# Nanobody variants against Arabidopsis OGG1

OGG1 from *Arabidopsis thaliana* is an N-glycosylase/DNA lyase that removes oxidized guanine from DNA. The site addressed here combined helices rich in arginine and lysine with loops rich in asparagine and glycine.

Target sequence: MKRPRPTSQPSISSTVKPPLSPPVTPILKQKLHRTGTPKWFPLKLTHTELTLPLTFPTGQTFRWKKTGAIQYSGTIGPHLVSLRQRPGDDAVSYCVHCSTSPKSAELALLDFLNAEISLAELWSDFSKKDPRFGELARHLRGARVLRQDPLECLIQFLCSSNNNIARITKMVDFVSSLGLHLGDIDGFEFHQFPSLDRLSRVSEEEFRKAGFGYRAKYITGTVNALQAKPGGGNEWLLSLRKVELQEAVAALCTLPGVGPKVAACIALFSLDQHSAIPVDTHVWQIATNYLLPDLAGAKLTPKLHGRVAEAFVSKYGEYAGWAQTLLFIAELPAQKTLLQSFSQPINKLDESAEVNETSCDTLKP

Starting nanobody: QVQLVESGGGLVQPGGSLRLSCAASGFTFSSYEMTWVRQAPGKGPEWIATIYTAGNTMYDDSTEGRFTISRDNAKNTLYLQMTSLKPEDTALYYCARQGQSEAGDFSPFDVRGPGTQVTVSS

This is the structural model for those sequences.
């Protein structure tokens, strides 16, 4: 499947100009426009292609905030956008609070959402290969894999080692605060993600004081390693979109703090490596219960990471990472309890039906 | 032989205070980041606070200013001082040792205790 690249690039001149890249002074060429009362527009993605609570608060990004009952907000490059999905509406709506131009913001948003990849087509294929996937897909529609900036994704997932979503989010908020402030929504500050150069000015001690612990050394080490790359670290990271998955993972694992799981996260969520499988305890349980039953009861080891990844690719094909992402989302507490209520067996009529009923509202955008 | 055992929970009125303790054994306590987590009935685990090996701390927004995490490395003990308790603080509270592997391979917590119950009601 060809990876489409949207034409979403920021304008580098005054408002309404398409983005171009002549040799220019960056400050004078990139004008940001802030909107006090932004208007909402339909995004050409239906609810079956994008469901906000199944996409954003699920551990693939830590830079998007719930800014209302049905609203999520975040930044994509210089653009600050909100998404909302009203009950009964067929399409997701968006608005632009800050951008180089409204058109550039829309194009960047569609690129970020991987909007040219049809979930309906992928999930139909997965369901033919695996009836259990079909059951989950009936209840959990619109769980997209995002297409994040590689540097932004890398730094977020360096924060993720031996960590939980809430603490990762606070660490990522500190990193975000190093970038240009774009606006405030619902009490949250939003910043353009800092440049590699800006990150290089933060010492290990400053990261440790900000609550990064041992991860501080890996962030500063990785930033230094990227700055040493020929042609620049951002270009080096982008080049990994064009190589085989195994080569991309090997390259990423040369960076401080990047092991196989973190490398697979970066590959899947930012490098167009749709077969990458971030193996963790939840993915291990899915694999041993479903794909590799001979390993049930065994402990996950580094040597078994490859076996798990191979099992998913063998089952689901070149987009196995998207299938794995839905299965991971199904194991999150909010979705897990709700899904159990839908798939209760013959003992659904037992006394447990009156106890611990899970709200279906956690699945509705 | 690695073990974490929490104590100090109980029933308390809204606005009250409690001090939780977590006794650690079987490992070099001072070398690990330590964390308090709580879990209310019908909800997922909720991170409260982490204390780092250098003694600095990080808190969830909902508990910052009311809860204080601390450690005594000589006694191998982690503490959580809770004040201004609210009914929504009712939960099972447990301490956890943070894993240290670079890759975040399996779990954010490699050891946790059984927990101590905190109930805030009038």
């Amino acid at each position: 499947m060809k990876r489409p690249r949207p034409t979403s690039q920021p304008s580098i001149s005054s408002t309404v100009k398409p983005p171009l890249s002549p040799p220019v002074t960056p400050i004078l060429k990139q004008k940001l426009h802030r909107t006090g009362t932004p208007k909402w527009f339909p995004l050409k993605l239906t609810h079956t292609e994008l469901t906000l609570p199944l996409t954003f608060p699920t551990g693939q990004t830590f830079r998007w905030k719930k800014t209302g009952a049905i609203q999520y907000s975040g930044t994509i490059g210089p653009h600050l956008v909100s998404l909302r999905q009203r009950p009964g509406d067929d399409a997701v709506s968006y608005c632009v609070h800050c951008s180089t131009s409204p058109k550039s913001a829309e194009l960047a948003l569609l690129d970020f959402l991987n909007a040219e990849i049809s979930l309906a087509e992928l999930w139909s294929d997965f369901s033919k290969k695996d009836p259990r996937f079909g059951e989950l897909a009936r209840h959990l529609r619109g769980a997209r894999v995002l297409r994040q900036d590689p540097l932004e994704c890398l730094i977020q997932f360096l924060c993720s080692s031996n960590n939980n979503i809430a603490r990762i989010t606070k660490m990522v908020d500190f990193v975000s605060s190093l970038g240009l402030h774009l606006g405030d929504i619902d009490g949250f500050e939003f910043h353009q993600f800092p440049s590699l150069d800006r990150l290089s000015r933060v010492s290990e001690e400053e990261f440790r004081k900000a609550g990064f612990g041992y991860r501080a050394k890996y962030i500063t080490g990785t930033v230094n390693a990227l700055q040493a790359k020929p042609g620049g670290g951002n270009e080096w990271l982008l080049s990994l979109r064009k190589v085989e998955l195994q080569e991309a993972v090997a390259a990423l694992c040369t960076l401080p703090g990047v092991g196989p799981k973190v490398a697979a996260c970066i590959a899947l969520f930012s490098l167009d490596q749709h077969s990458a499988i971030p193996v963790d305890t939840h993915v291990w349980q899915i694999a041993t219960n479903y794909l590799l039953p001979d390993l049930a009861g065994a402990k996950l080891t580094p040597k078994l990471h490859g076996r798990v990844a191979e099992a998913f690719v063998s089952k689901y094909g070149e987009y196995a990472g998207w299938a794995q992402t839905l299965l991971f989302i199904a194991e999150l507490p909010a979705q897990k309890t709700l899904l159990q209520s839908f798939s209760q067996p013959i003992n659904k009529l037992d006394e447990s039906a009156e106890v611990n009923e899970t709200s279906c509202d956690t699945l509705k955008p | 032989q690695v073990q974490l055992v929490e104590s100090g929970g109980g029933l308390v009125q809204p606005g009250g205070s409690l001090r939780l303790s977590c006794a650690a054994s079987g490992f070099t306590f001072s070398s690990y980041e330590m964390t308090w987590v709580r879990q209310a009935p019908g909800k997922g685990p909720e991170w409260i606070a982490t204390i780092y090996t250098a003694g600095n701390t990080m808190y969830d927004d909902s508990t910052e200013g009311r809860f204080t995490i601390s450690r005594d490395n000589a006694k191998n003990t982690l503490y959580l001082q809770m004040t201004s308790l609210k009914p929504e603080d009712t939960a099972l509270y447990y301490c956890a040792r943070q894993g240290q592997s670079e890759a975040g391979d399996f779990s954010p917590f490699d050891v946790r205790g059984p927990g101590t119950q905190v109930t805030v009601s009038s």

Numbering is sequential along each chain and follows no antibody scheme. All structures and effects below came from a prediction model, and real binding could differ.

At the start, the nanobody's Glu33 formed salt bridges with target Arg167 and Arg215, its Asp61 paired with target Lys170, and its Trp47 lay against the helix carrying Arg167 and Lys170. CDR2 met the target loop around Gly211, while CDR3 hydrogen-bonded to target Asn162. Each mutant was built on, and compared with, the best design so far, called the working design.

## Tyr52 to Gln and Pro108 to Lys

Changing Tyr52 to Gln in CDR2 and Pro108 to Lys in CDR3 had a strongly negative predicted effect. The tyrosine had hydrogen-bonded to the backbone of target Gly211, and the proline had rested on target Asn163. The mutant could not be placed reliably, and neither edit could be blamed alone.

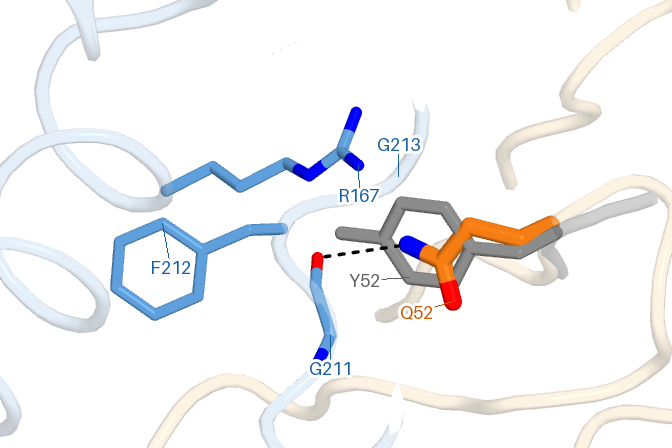
Tyr52 to Gln near target Arg167 and Gly211 to Gly213, with the old side chain gray, the new one orange and target residues blue. Dashes in these pictures mark polar contacts in a single prediction; the discussion ignores those that don't recur across predictions.

## Tyr52 to Gln and Asn56 to Trp

With Tyr52 to Gln and Asn56 to Trp, both in CDR2, the nanobody was predicted to bind worse. The old residues had hydrogen-bonded to the target backbone at Gly211 and Arg208, respectively. In a different pose, the glutamine bonded to target Asn163 and Arg167, while the tryptophan lay against target Lys2, Arg3, Arg167 and Lys170. The lost backbone bonds may have helped orient CDR2.

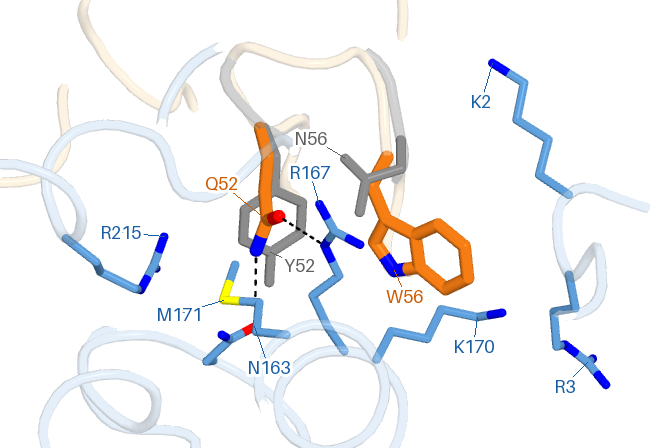
Tyr52 to Gln and Asn56 to Trp, with target Lys2, Arg3, Asn163, Arg167 and Lys170.

## Asn56 to Asp and Ala103 to Phe

The mutant combining Asn56 to Asp with Ala103 to Phe in CDR3 was predicted to bind better, and it became the working design. The alanine had only grazed target Lys261, whereas the phenyl ring settled against target Asp280, Leu300, Thr301 and Pro302. The pose shifted, and binder Asp105 gained hydrogen bonds to target Asn162 and Thr281.

Binder position 56, meanwhile, lost its bond to target Arg208. The surface covered by the ring seemed the likelier source of the gain, although neither edit was tested alone.

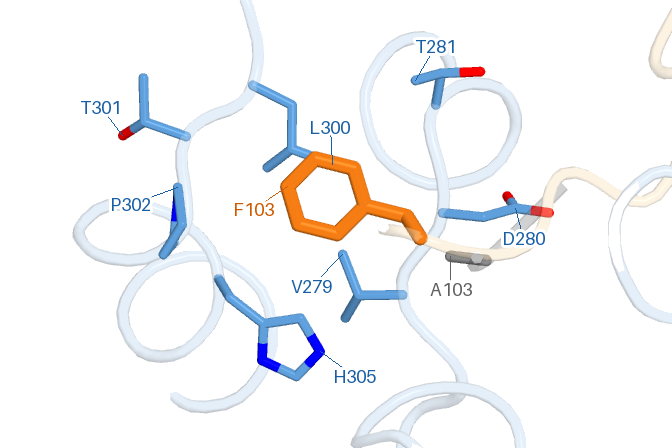
Ala103 to Phe beside target Asp280, Leu300, Thr301 and Pro302, with the old binder superposed on the new pose.

## Phe103 to Ala and Asp105 to Ser

Returning Phe103 to Ala while changing Asp105 to Ser gave a mutant predicted to bind far worse. The ring's packing vanished, as did the aspartate's bonds to target Asn162 and Thr281. The nanobody docked differently, with the serine bonded to the backbone of target Lys261 and the alanine just brushing target Gly259 and Pro260. CDR3 had plausibly lost two anchors at once.

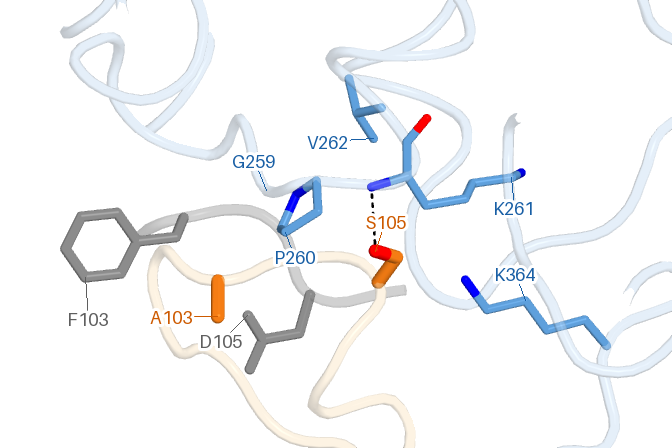
Phe103 to Ala and Asp105 to Ser, with target Gly259, Pro260 and Lys261.

## Gln100 to Ala and Phe103 to Ala

For Gln100 to Ala with Phe103 to Ala, both in CDR3, the predicted effect was strongly negative. No dependable pose emerged. The glutamine had made only glancing contact with target Asn162, so suspicion fell on the missing ring, though the glutamine might have helped shape the loop.

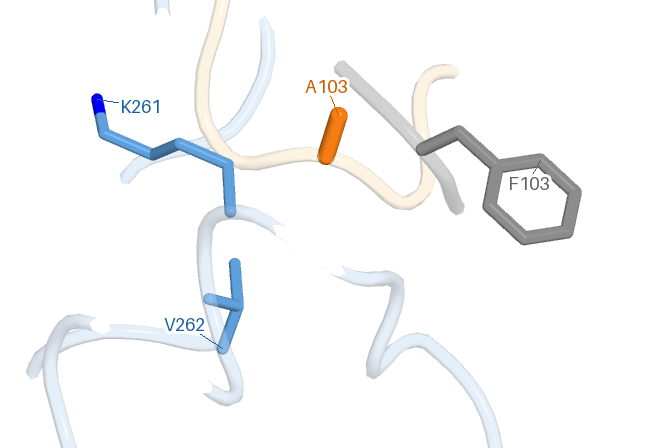
Phe103 to Ala, with target Lys261 and Val262.

## Ser101 to Ile and Phe103 to Ala

Pairing Ser101 to Ile with Phe103 to Ala produced a nanobody predicted to bind much worse. The serine's backbone had hydrogen-bonded to target Asn162, and a branched, hydrophobic replacement might have disturbed that stretch of CDR3. With the ring also gone and the placement uncertain, the cause remained unresolved.

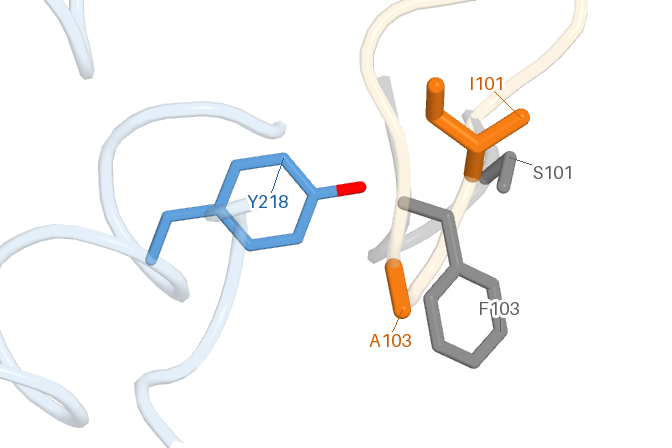
Ser101 to Ile and Phe103 to Ala, with target Tyr218.

## Asp105 to Lys

The single CDR3 edit Asp105 to Lys had a large negative predicted effect. The aspartate sat close to target Asp280, so reversing its charge might have looked attractive. However, it also hydrogen-bonded to target Thr281 and, through its backbone, to target Asn162. Lysine left no trustworthy pose, suggesting that the fit of a short hydrogen-bond acceptor outweighed any repulsion.

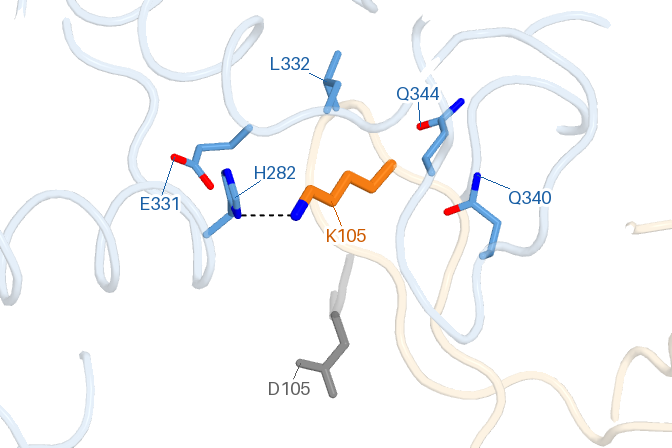
Asp105 to Lys, with target His282, Glu331, Leu332, Gln340 and Gln344.

## Ser107 to Asp

Changing Ser107 to Asp in CDR3 had a positive predicted effect, and the edit was carried forward. The serine had only skimmed the target, including Asn163 and His282, whereas the aspartate made a backbone-to-backbone hydrogen bond with that asparagine. Since the bond involved only main-chain atoms, the side chain may have helped by favoring a suitable loop conformation.

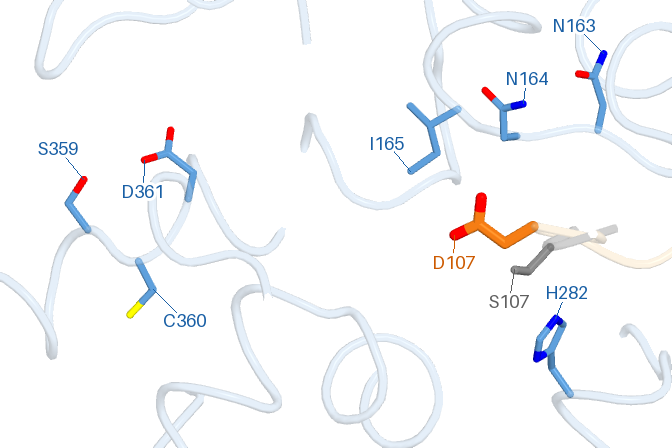
Ser107 to Asp, with target Asn163, Asn164, Ile165 and His282.

## Tyr52 to Phe

The Tyr52 to Phe mutant was predicted to bind worse. Its ring still lay on target Gly211 and Gly213 and now met Arg167, but the hydrogen bond to the Gly211 backbone was gone. Binder Glu64 also lost a salt bridge to target Lys170. A bulky ring without a polar group probably suited this exposed backbone poorly.

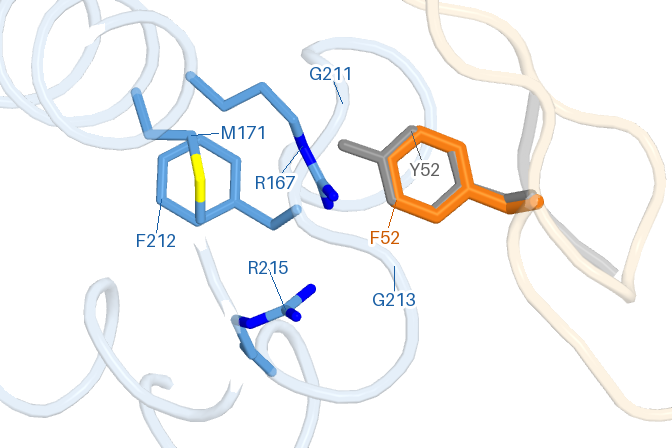
Tyr52 to Phe, with target Arg167, Gly211, Phe212 and Gly213.

## Tyr52 to Asn

Changing Tyr52 to Asn left predicted binding about the same, so the tyrosine stayed. The asparagine scarcely reached target Arg167, Gly211 and Gly213. Elsewhere, binder Gly104 gained a backbone bond with target Asn162, and binder Pro108 met target Asn164, which may have offset the lost tyrosine contacts.

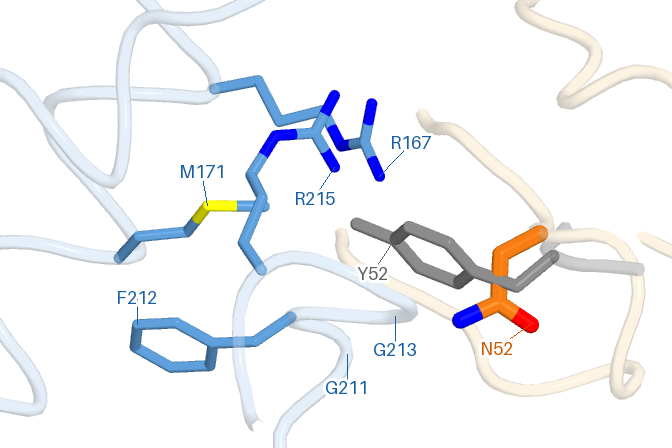
Tyr52 to Asn, with target Arg167, Gly211, Phe212 and Gly213.

## Tyr52 to Thr

With Tyr52 to Thr, the nanobody was predicted to bind better, and threonine entered the working design. It gave up the hydrogen bond to target Gly211 but stayed snug against that residue and Gly213. The CDR3 gains seen with asparagine recurred, and binder Phe103 reached target His305. Perhaps a small side chain let CDR3 settle, and threonine also kept the local packing that asparagine lost.

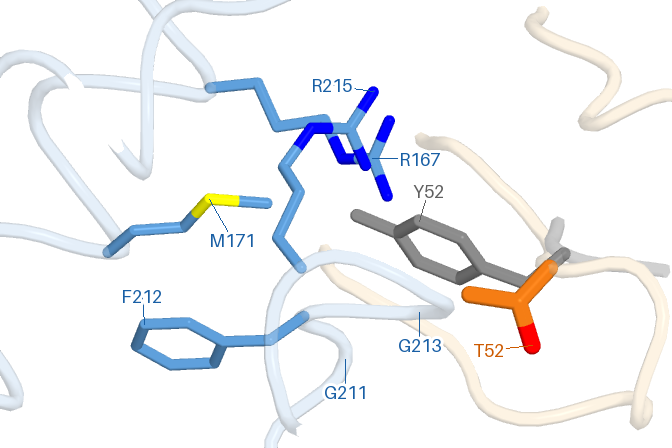
Tyr52 to Thr, with target Arg167, Gly211, Phe212 and Gly213.

## Asp56 to Gln and Gly104 to Leu

Together, Asp56 to Gln in CDR2 and Gly104 to Leu in CDR3 had a negative predicted effect. The glutamine kept contact with target Arg208 but lacked the salt bridge that the aspartate had by then formed with target Lys209. The leucine traded glycine's backbone bonds to target Asn162 and Lys261 for packing against target Pro260, Pro302 and His305. As the pose shifted, binder Phe103 left target Asp280 and Leu300. Either the lost charge or the added bulk could have been responsible.

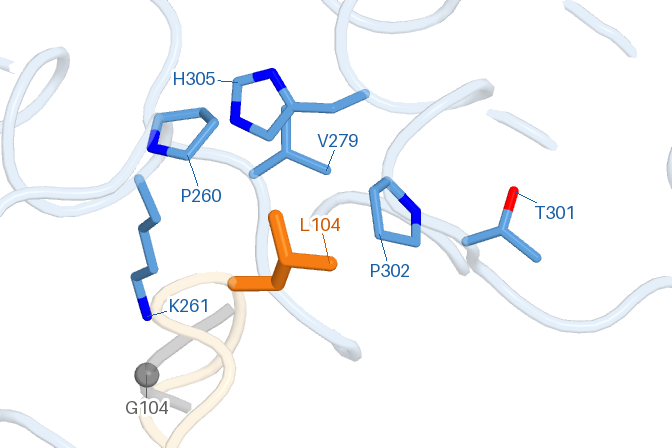
Gly104 to Leu, with target Pro260, Lys261, Pro302 and His305.

## Asp107 to Asn

The predicted effect of Asp107 to Asn in CDR3 was roughly neutral, and the aspartate was retained. The backbone bond with target Asn163 survived, although one to target His282 did not. A negative charge therefore seemed dispensable here.

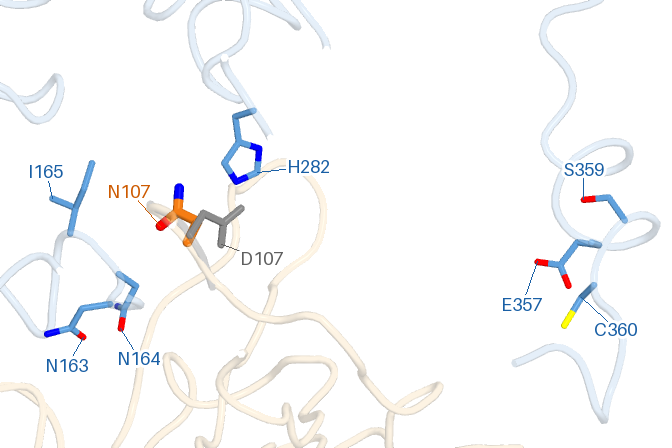
Asp107 to Asn, with target Asn163, Asn164, Ile165 and His282.

## Pro108 to Tyr

The Pro108 to Tyr mutant was predicted to bind about as well as the working design and was not adopted. Proline had lain along target Asn162, Asn163 and Asn164, while tyrosine touched target Asn162 and Lys364. Gains and losses elsewhere in CDR3 may have cancelled out.

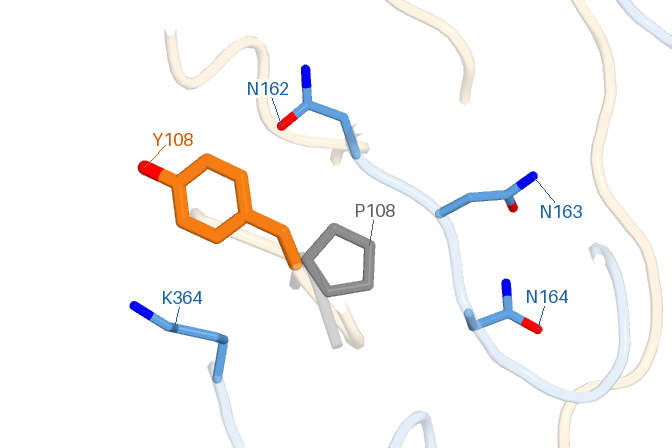
Pro108 to Tyr, with target Asn162, Asn163, Asn164 and Lys364.

## The resulting design

The best design carried Tyr52 to Thr, Asn56 to Asp, Ala103 to Phe and Ser107 to Asp. It was predicted to bind far better than the start, with a confidently modelled interface.

Final nanobody: QVQLVESGGGLVQPGGSLRLSCAASGFTFSSYEMTWVRQAPGKGPEWIATITTAGDTMYDDSTEGRFTISRDNAKNTLYLQMTSLKPEDTALYYCARQGQSEFGDFDPFDVRGPGTQVTVSS

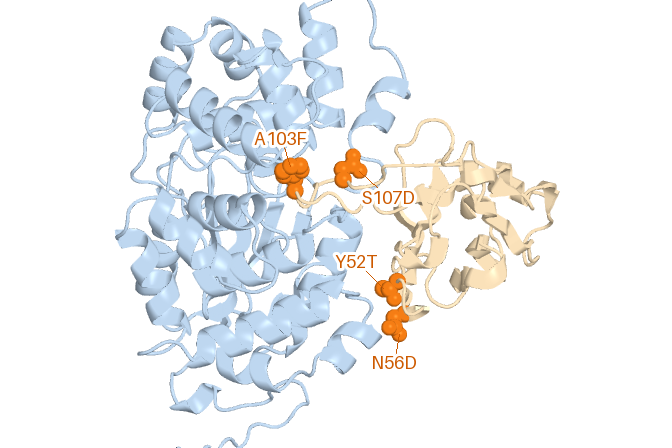
The final complex, with the target pale blue, the binder pale orange and side chains that differ from the start as orange spheres.

The predictions favored acidic binder residues facing the target's basic helices: Glu33 opposite Arg167 and Arg215, Asp56 opposite Lys209, and Asp61 and Glu64 opposite Lys170. Binder Trp47 and Met58 supplied packing alongside, though of all these positions only 56 was varied. Against the target's glycine loop, compact threonine ranked highest at binder position 52.

In CDR3, the models favored a large hydrophobic ring at 103 against target Leu300 to Pro302, aspartate at 105 for target Thr281, and aspartate or asparagine at 107, with the backbone bonding along target Asn162 and Asn163. Binder position 108 accepted proline or tyrosine. The predictions argued against phenylalanine at 52 and lysine at 105 and, on the weaker evidence of paired edits, against removing the ring at 103 or replacing Gly104 with a bulky residue.